Target, an ANR family transcriptional regulator from Serratia: MKNIPYSEATQRAIQHEKAEEFGQAATFWRIAESFAVKPVNQDWAATRAELCEKRHSLTERRALLQESASERAKEAAKTKAKKKMAEALQSHMNKSTSEEA

Starting binder, a 122-residue nanobody (VHH): QVQLQESGGGLVQPGGSLTLSCAASGYTSSIYIVGWFRQAPGKENEGVAAISISDGVTTYADSVKGRFTISRDNAKDTVYLRMNSLKPEDTAIYYCASLSRIRRRGRRIKYWGQGTQVTVSS

Predicted complex (target, then binder):
Amino acid sequence: MKNIPYSEATQRAIQHEKAEEFGQAATFWRIAESFAVKPVNQDWAATRAELCEKRHSLTERRALLQESASERAKEAAKTKAKKKMAEALQSHMNKSTSEEA
Amino acid sequence: QVQLQESGGGLVQPGGSLTLSCAASGYTSSIYIVGWFRQAPGKENEGVAAISISDGVTTYADSVKGRFTISRDNAKDTVYLRMNSLKPEDTAIYYCASLSRIRRRGRRIKYWGQGTQVTVSS
């Protein structure tokens, strides 16, 4: 007879892996690890959980780096826009003065 | 080490309800997952429900979904199994078990309770 809760937990873990939801996948692999009766199944689920935890950590780190880069790009664009506006204003001022002369 | 003690088992009529408790003591900070298992006469041990201590995620065997609810009270180091709409097929010895964060020979340690009998009969 199948260990249905082990199989169900692994199926949910795989579904989350396919959706790249590695934090949730890792949790379901740990649940599968806890339901495992055979040592080989416990070891397999533990290995999958560790892989998903690593993938989750990398995903979180990448998102943080992208957010930081996005903030720097946003500030650089804001500074560039201010500089461009100031240059345009100065150019307008210089042009007006020259035309009066 | 962790000790687990089940309570709340008994005799109940079909359609009735029981709540099982699993009280943990000892090095309870090492507990990772708590699960309920059951063994009916002539059947293999079957997992029933589990809860992850860190994030509260739960799972259930198909045979008990919608009828059983696993929950925890971290202040008391206690996990509960609320069993509603009980059927004769739910008759079994119910065990709680915990998966530890601590490893022994590369494998996480499991601790088991002694079990509590649930009998559902008319």

The site is mostly helical and centres on the target's Thr27, Phe28, Arg30, Ile31, Glu33, Ser34 and Phe35, a mix of hydrophobic, polar and charged side chains. All three nanobody CDRs and part of the framework contact the target. Numbering runs sequentially along each chain, without an antibody scheme, and residues belong to the binder unless assigned to the target.

All structures and binding changes here are computed, with none measured. Each round makes one or more swaps in the current lead, initially the starting nanobody.

How does Arg107His change affinity for the target?

Prediction: It probably lowers it, so the starting nanobody remains the lead. In CDR3, Arg107 rests against target Pro39 and Gln42 and forms a salt bridge with target Asp43. Histidine is shorter and mostly neutral, so it may be unable to replace that pairing, but the variant has no reliable pose to check.

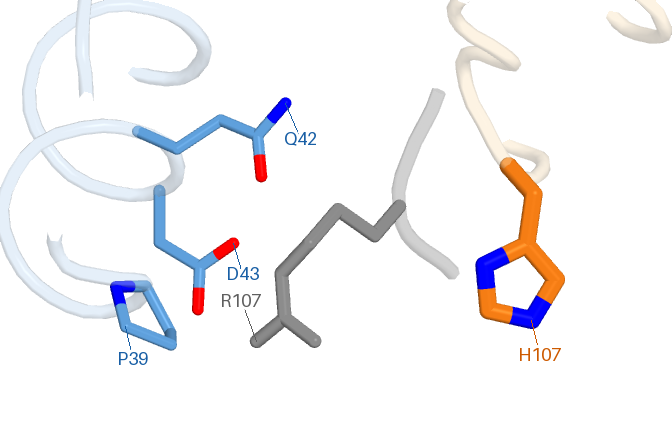
Arg107His, with the old side chain in gray, the new one in orange, and target Pro39, Gln42 and Asp43 in blue. Only one of the repeated predictions is pictured each time, with dashes for its possible hydrogen bonds; the discussion ignores those that don't recur across predictions.

Is there any binding benefit from Ile33Arg + Thr58Gln?

Prediction: None. The pair is a predicted liability and is dropped. Ile33 in CDR1 lies against target Arg30 and Ser34, while Thr58 in CDR2 only grazes target Phe28. The variant cannot be placed with confidence. A new positive charge near target Arg30 could be unfavorable, though neither swap is tested alone.

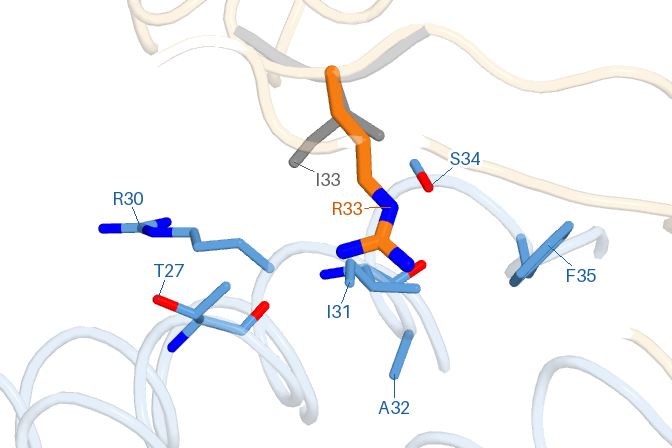
Ile33Arg overlaid on the earlier pose, beside target Arg30, Ile31 and Ser34.

How does Ile33Val + Gly35Val fare against the current lead?

Prediction: It fares far better in the model and becomes the lead. In CDR1, the smaller Val33 keeps the contacts with target Arg30 and Ser34 and adds target Ile31. Gly35 has no consistent contact, whereas Val35 meets target Ser34 and Phe35. Closer nonpolar fit plausibly outweighs losses elsewhere, including Arg108's salt bridge to target Glu33, but the credit belongs to the pair.

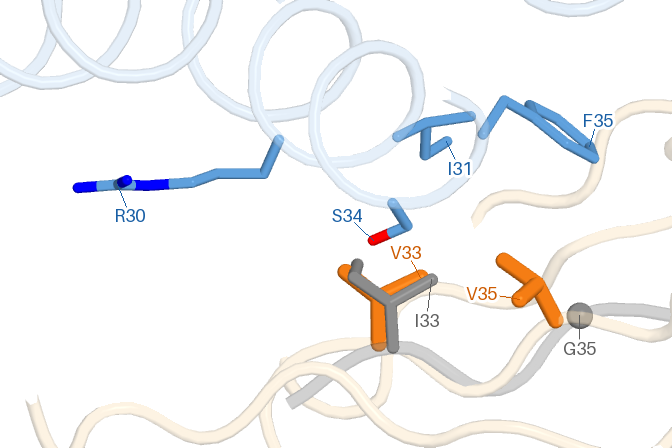
Ile33Val + Gly35Val with target Arg30, Ile31, Ser34 and Phe35.

What does Tyr32Asn do to affinity?

Prediction: It probably leaves it about unchanged, and the lead keeps Tyr32. This CDR1 tyrosine leans on target Arg30, which the shorter asparagine hardly reaches. The ring's contact therefore seems to contribute little.

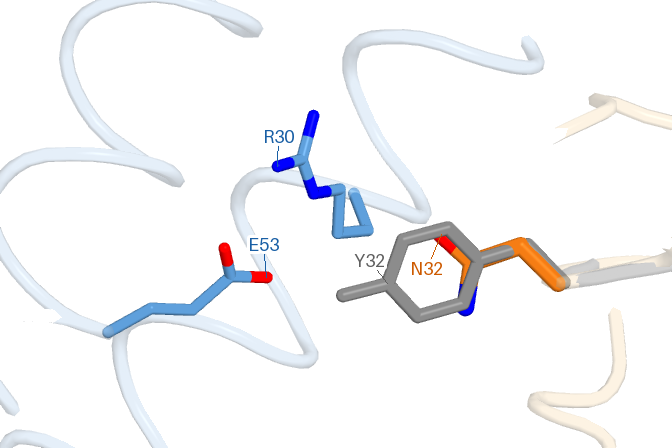
Tyr32Asn with target Arg30 and Glu53.

Does binding gain anything from Ala50Glu + Asp55Glu?

Prediction: No. The pair is a large predicted liability and is discarded. In CDR2, Ala50 touches target Phe35 and Asp55 hydrogen-bonds to target Thr27. No dependable pose emerges for the variant. Burying a carboxylate against a hydrophobic ring could be costly, and lengthening residue 55 could disturb its bond, but these effects cannot be separated.

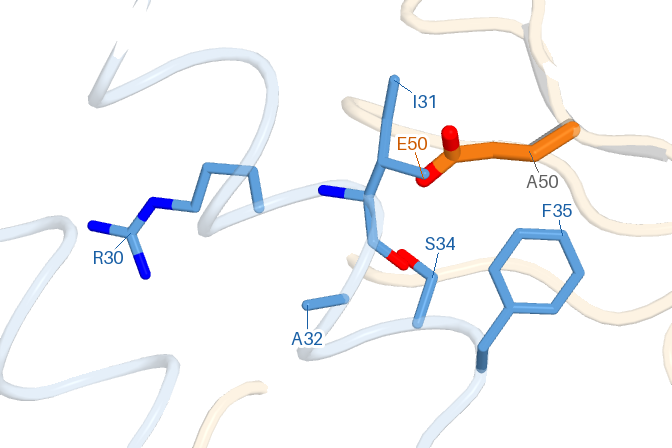
Ala50Glu overlaid on the earlier pose, near target Ile31, Ser34 and Phe35.

How does Val35Gly + Val57Leu compare with the current lead?

Prediction: It fares worse in the model, so both valines stay. Glycine gives up the packing against target Ser34 and Phe35. In CDR2, Leu57 retains valine's contacts with target Thr27 and Phe28 and also reaches target Gln24. Emptying position 35 is a plausible cause, consistent with the third round, although leucine may contribute.

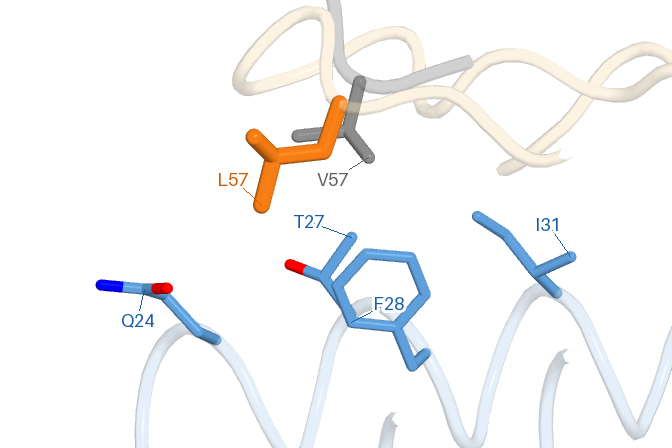
Val57Leu with target Gln24, Thr27, Phe28 and Ile31.

How does Arg108Tyr change affinity?

Prediction: It probably raises it greatly, and the swap is carried forward. Arg108 in CDR3 makes a backbone hydrogen bond with target Gln42, but also presses against target Arg30, bringing two positive charges together. Tyrosine keeps that packing with a neutral ring. Leu99 gains contact with target Arg30, and Val57 with target Ile31. Reduced repulsion and added packing appear to outweigh losing the hydrogen bond and two salt bridges, from Arg103 and Arg107 to target Glu50 and Asp43 respectively.

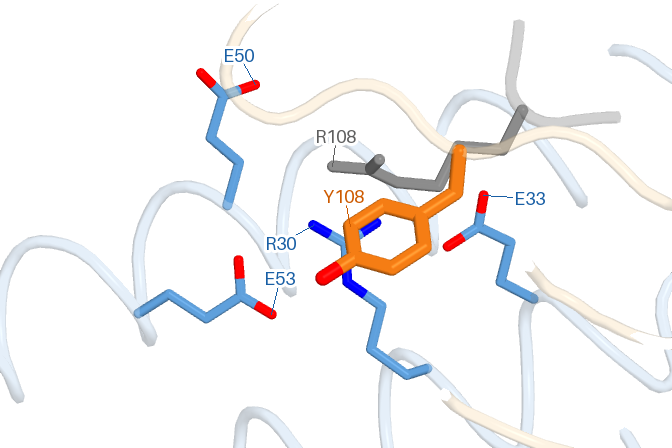
Arg108Tyr with target Arg30, Glu33, Glu50 and Glu53.

Is there any binding benefit from Tyr32Arg?

Prediction: Yes, a predicted benefit, and Arg32 joins the lead. Like tyrosine, arginine lies against target Arg30, but it also brings a like charge close. The contacts do not explain the gain, and they show that charge alone is an unreliable guide here.

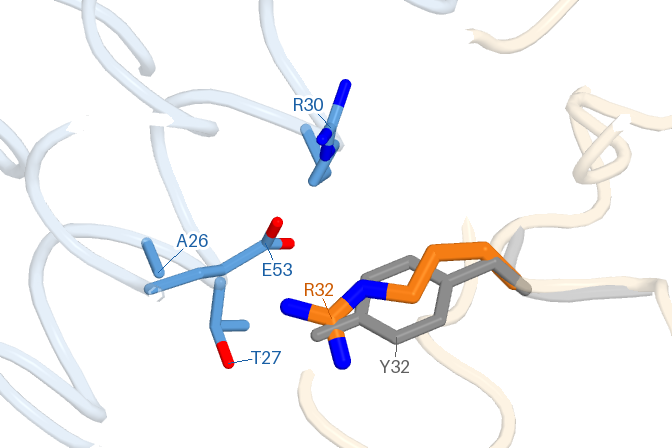
Tyr32Arg with target Ala26, Thr27, Arg30 and Glu53.

How does Arg32Trp fare against the current lead?

Prediction: It fares far worse in the model, so Arg32 stays. Tryptophan only brushes target Arg30, where arginine packs against it, and the binder shifts. Val57 and Thr59 lose target Ile31, and Gly106 loses its backbone hydrogen bond with target Arg30. Since asparagine's similarly faint contact is tolerated, the likelier problem is accommodating the bulky, rigid ring.

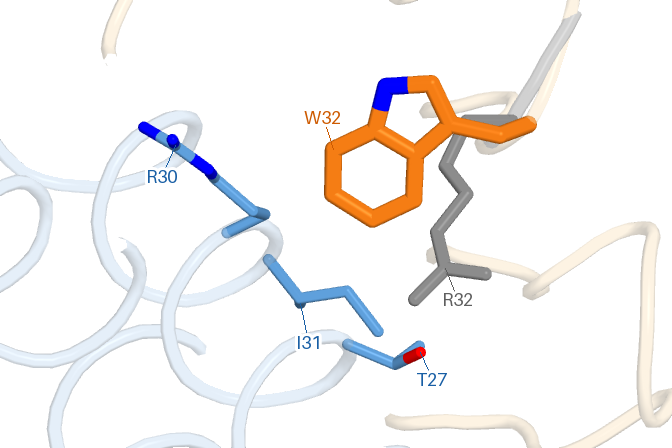
Arg32Trp near target Thr27, Arg30 and Ile31, with the old binder overlaid on the new pose.

What happens to affinity with Arg32Tyr + Lys110Met?

Prediction: It probably falls, and neither swap is kept. Tyr32 still meets target Arg30 and adds packing and a hydrogen bond with target Glu53. In CDR3, Met110 stays against target Ser34 but lacks lysine's amino group, losing the hydrogen bonds to the backbone of target Ser34 and Ala36. Two CDR3 salt bridges return, while Val57 and Thr59 lose target Ile31. Undoing the favorable Arg32 swap could suffice to explain the decline, leaving methionine's share uncertain.

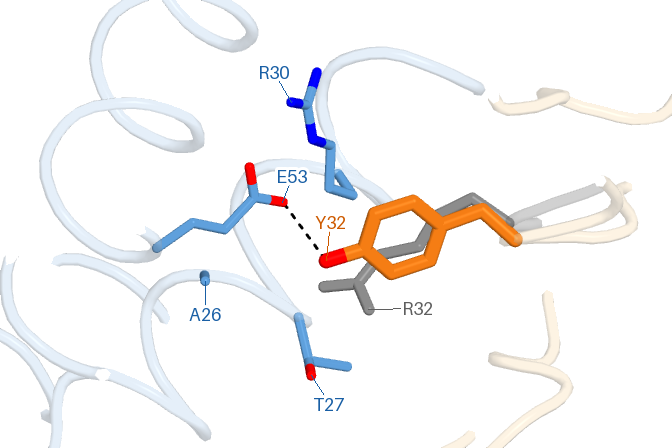
Arg32Tyr with target Ala26, Thr27, Arg30 and Glu53.

Does Ala50Tyr + Tyr108His offer any binding benefit?

Prediction: None. The computed penalty is large, and the lead is unchanged. Ala50 and Tyr108 sit against target Phe35 and Arg30 respectively, but the placement of their replacements is uncertain. Tyrosine may crowd a space suited to a methyl group, and histidine's smaller ring may cover target Arg30 less well.

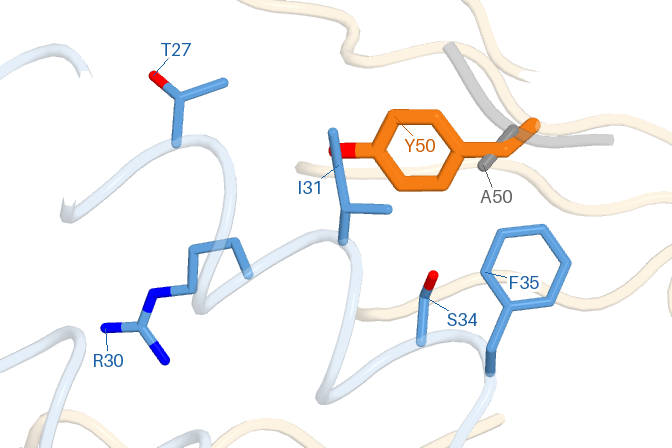
Ala50Tyr with target Ile31, Ser34 and Phe35.

How does Gly106His + Tyr108Lys compare with the current lead?

Prediction: It fares far worse in the model and is set aside. Gly106 in CDR3 makes a backbone hydrogen bond with target Arg30, whereas His106 finds no lasting contact. Lys108 forms a salt bridge with target Glu33, but replaces ring packing on target Arg30 with a nearby like charge. Val57 loses target Ile31, and Thr59 loses both target Ile31 and Phe35. Either swap could be responsible.

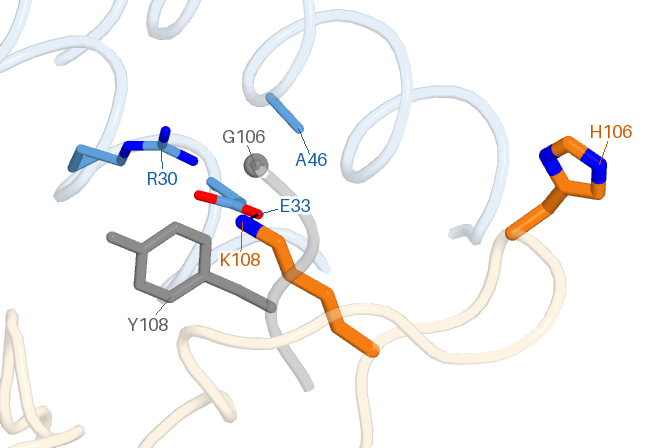
Gly106His + Tyr108Lys near target Arg30, Glu33 and Ala46, with the old binder overlaid on the new pose.

How does Tyr108Arg alone change affinity?

Prediction: It probably lowers it sharply, so Tyr108 stays. Arginine gains salt bridges with target Glu33 and Glu50 and a backbone hydrogen bond with target Gln42. However, it trades packing against target Arg30 for a close like charge. Leu99 also loses target Arg30, and Val57 and Thr59 lose target Ile31. As in the seventh round, the packing that accompanies tyrosine seems worth more than the salt bridges.

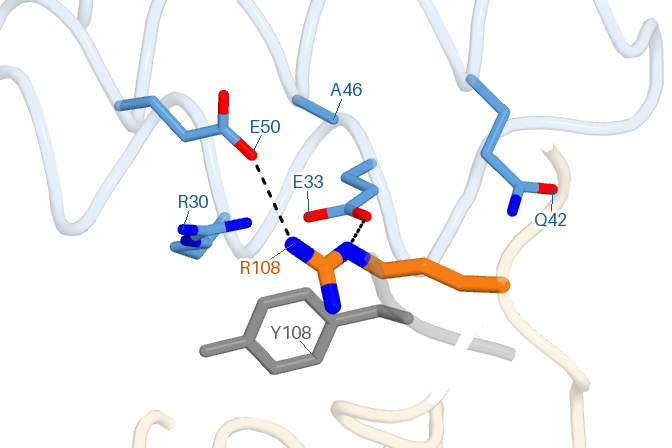
Tyr108Arg near target Arg30, Glu33, Gln42 and Glu50, with the old binder overlaid on the new pose.

Is there any binding benefit from Asp55Arg?

Prediction: Neither benefit nor harm is expected, and the lead keeps Asp55. Arginine preserves the hydrogen bond to target Thr27 and adds packing against target Gly23 and Thr27, while contacts elsewhere are both gained and lost. Tolerance of this reversal suggests that the sign of the charge matters little here.

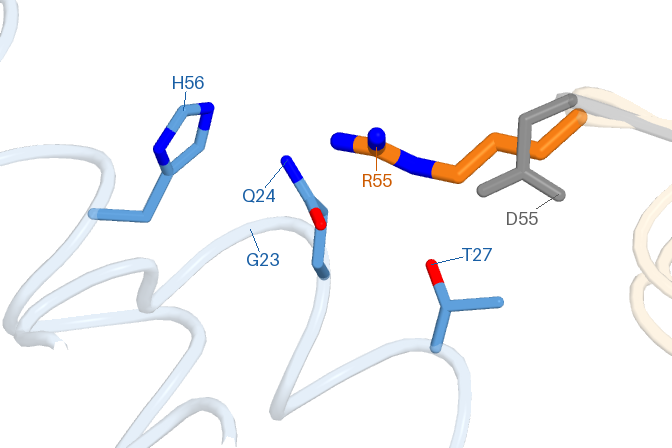
Asp55Arg with target Gly23, Gln24, Thr27 and His56.

How does Leu99Asn fare against the current lead?

Prediction: It fares far worse in the model and is dropped. Leu99 in CDR3 spans target Arg30 and Glu33, while asparagine reaches only the glutamate. Val57 and Thr59 lose target Ile31, and Gly106 loses its backbone bond. Charged side chains have nonpolar stems, which leucine probably covers better than a polar amide can.

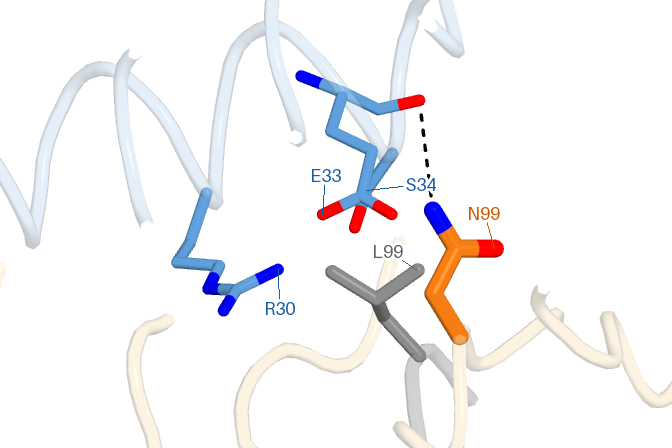
Leu99Asn with target Arg30, Glu33 and Ser34.

What does Ser52Trp + Asp55Glu do to affinity?

Prediction: It probably lowers it greatly, and the lead stands. Ser52 in CDR2 lightly touches target Thr27 and Ile31, near Asp55's hydrogen bond to that threonine. The variant yields no trustworthy pose. Tryptophan may be too large for this spot, but Glu55 also appears in another strongly unfavorable pair and may share the blame.

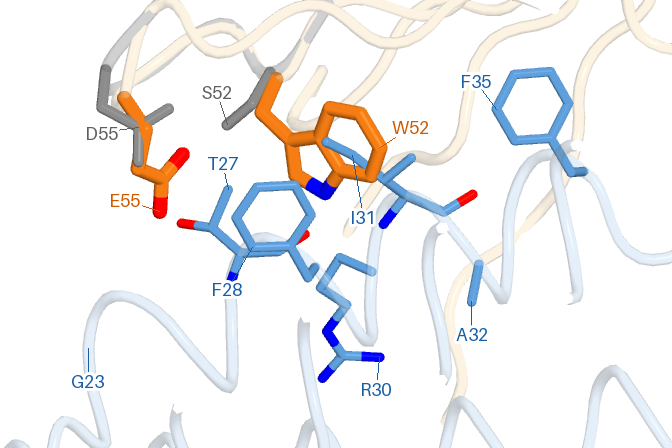
Ser52Trp + Asp55Glu overlaid on the earlier pose, near target Thr27, Phe28 and Ile31.

Does binding gain anything from Asp55Thr?

Prediction: No. It is a large predicted liability, so Asp55 remains. Threonine touches target Thr27 without hydrogen-bonding to it, and Gly106's backbone bond to target Arg30 disappears. The tolerated Arg55 variant also loses that backbone bond but keeps the one to target Thr27, suggesting that the latter is the important difference.

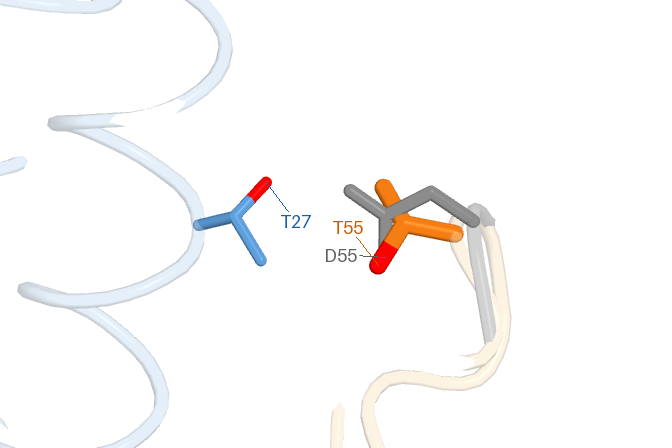
Asp55Thr with target Thr27.

How does Thr59Ser compare with the current lead?

Prediction: It fares about equally in the model, and Thr59 is retained. This CDR2 threonine contacts target Ile31 and Phe35. Serine, a methyl group smaller, keeps only the phenylalanine, and Val57 loses target Ile31 too. Those same isoleucine contacts vanish in several unfavorable rounds, so their loss alone is unlikely to explain those declines.

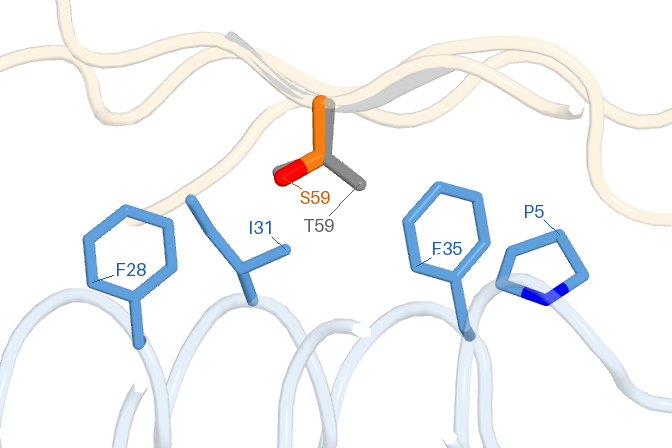
Thr59Ser with target Pro5, Phe28, Ile31 and Phe35.

The best design overall carries Tyr32Arg + Ile33Val + Gly35Val + Arg108Tyr. It is predicted to bind far better than the starting nanobody, with a confidently modelled interface.

Final sequence: QVQLQESGGGLVQPGGSLTLSCAASGYTSSIRVVVWFRQAPGKENEGVAAISISDGVTTYADSVKGRFTISRDNAKDTVYLRMNSLKPEDTAIYYCASLSRIRRRGRYIKYWGQGTQVTVSS

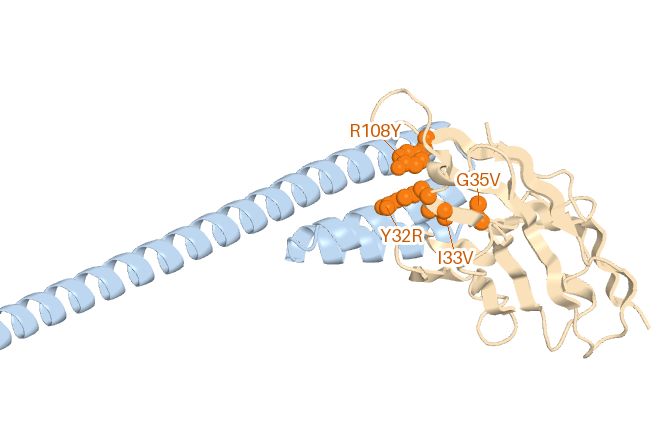
The final complex, with the target in pale blue, the binder in pale orange, and side chains that differ from the start as orange spheres.

The predictions favor a binder that covers the target's Thr27 to Phe35 stretch with closely fitting, largely nonpolar side chains. Val33 and Val35, favored as a pair, together meet target Arg30, Ser34 and Phe35. Phe37, Ala50, Val57 and Thr59 complete that surface, with serine also acceptable at 59. Around target Arg30, the preferred residues are a neutral aromatic tyrosine at 108, a hydrophobic leucine at 99 and, for reasons the contacts leave open, arginine at 32.

Position 55 appears to need a side chain that hydrogen-bonds to target Thr27, as aspartate and arginine do. Gly106 and Lys110 supply further hydrogen bonds and are reasonable to keep, though neither is tested alone.

The predictions disfavor arginine at 108 even when it adds salt bridges, along with tryptophan at 32, asparagine at 99 and threonine at 55. Paired swaps also argue, less directly, against bulk or charge at 50, tryptophan at 52, glutamate at 55, arginine at 33 and glycine at 35.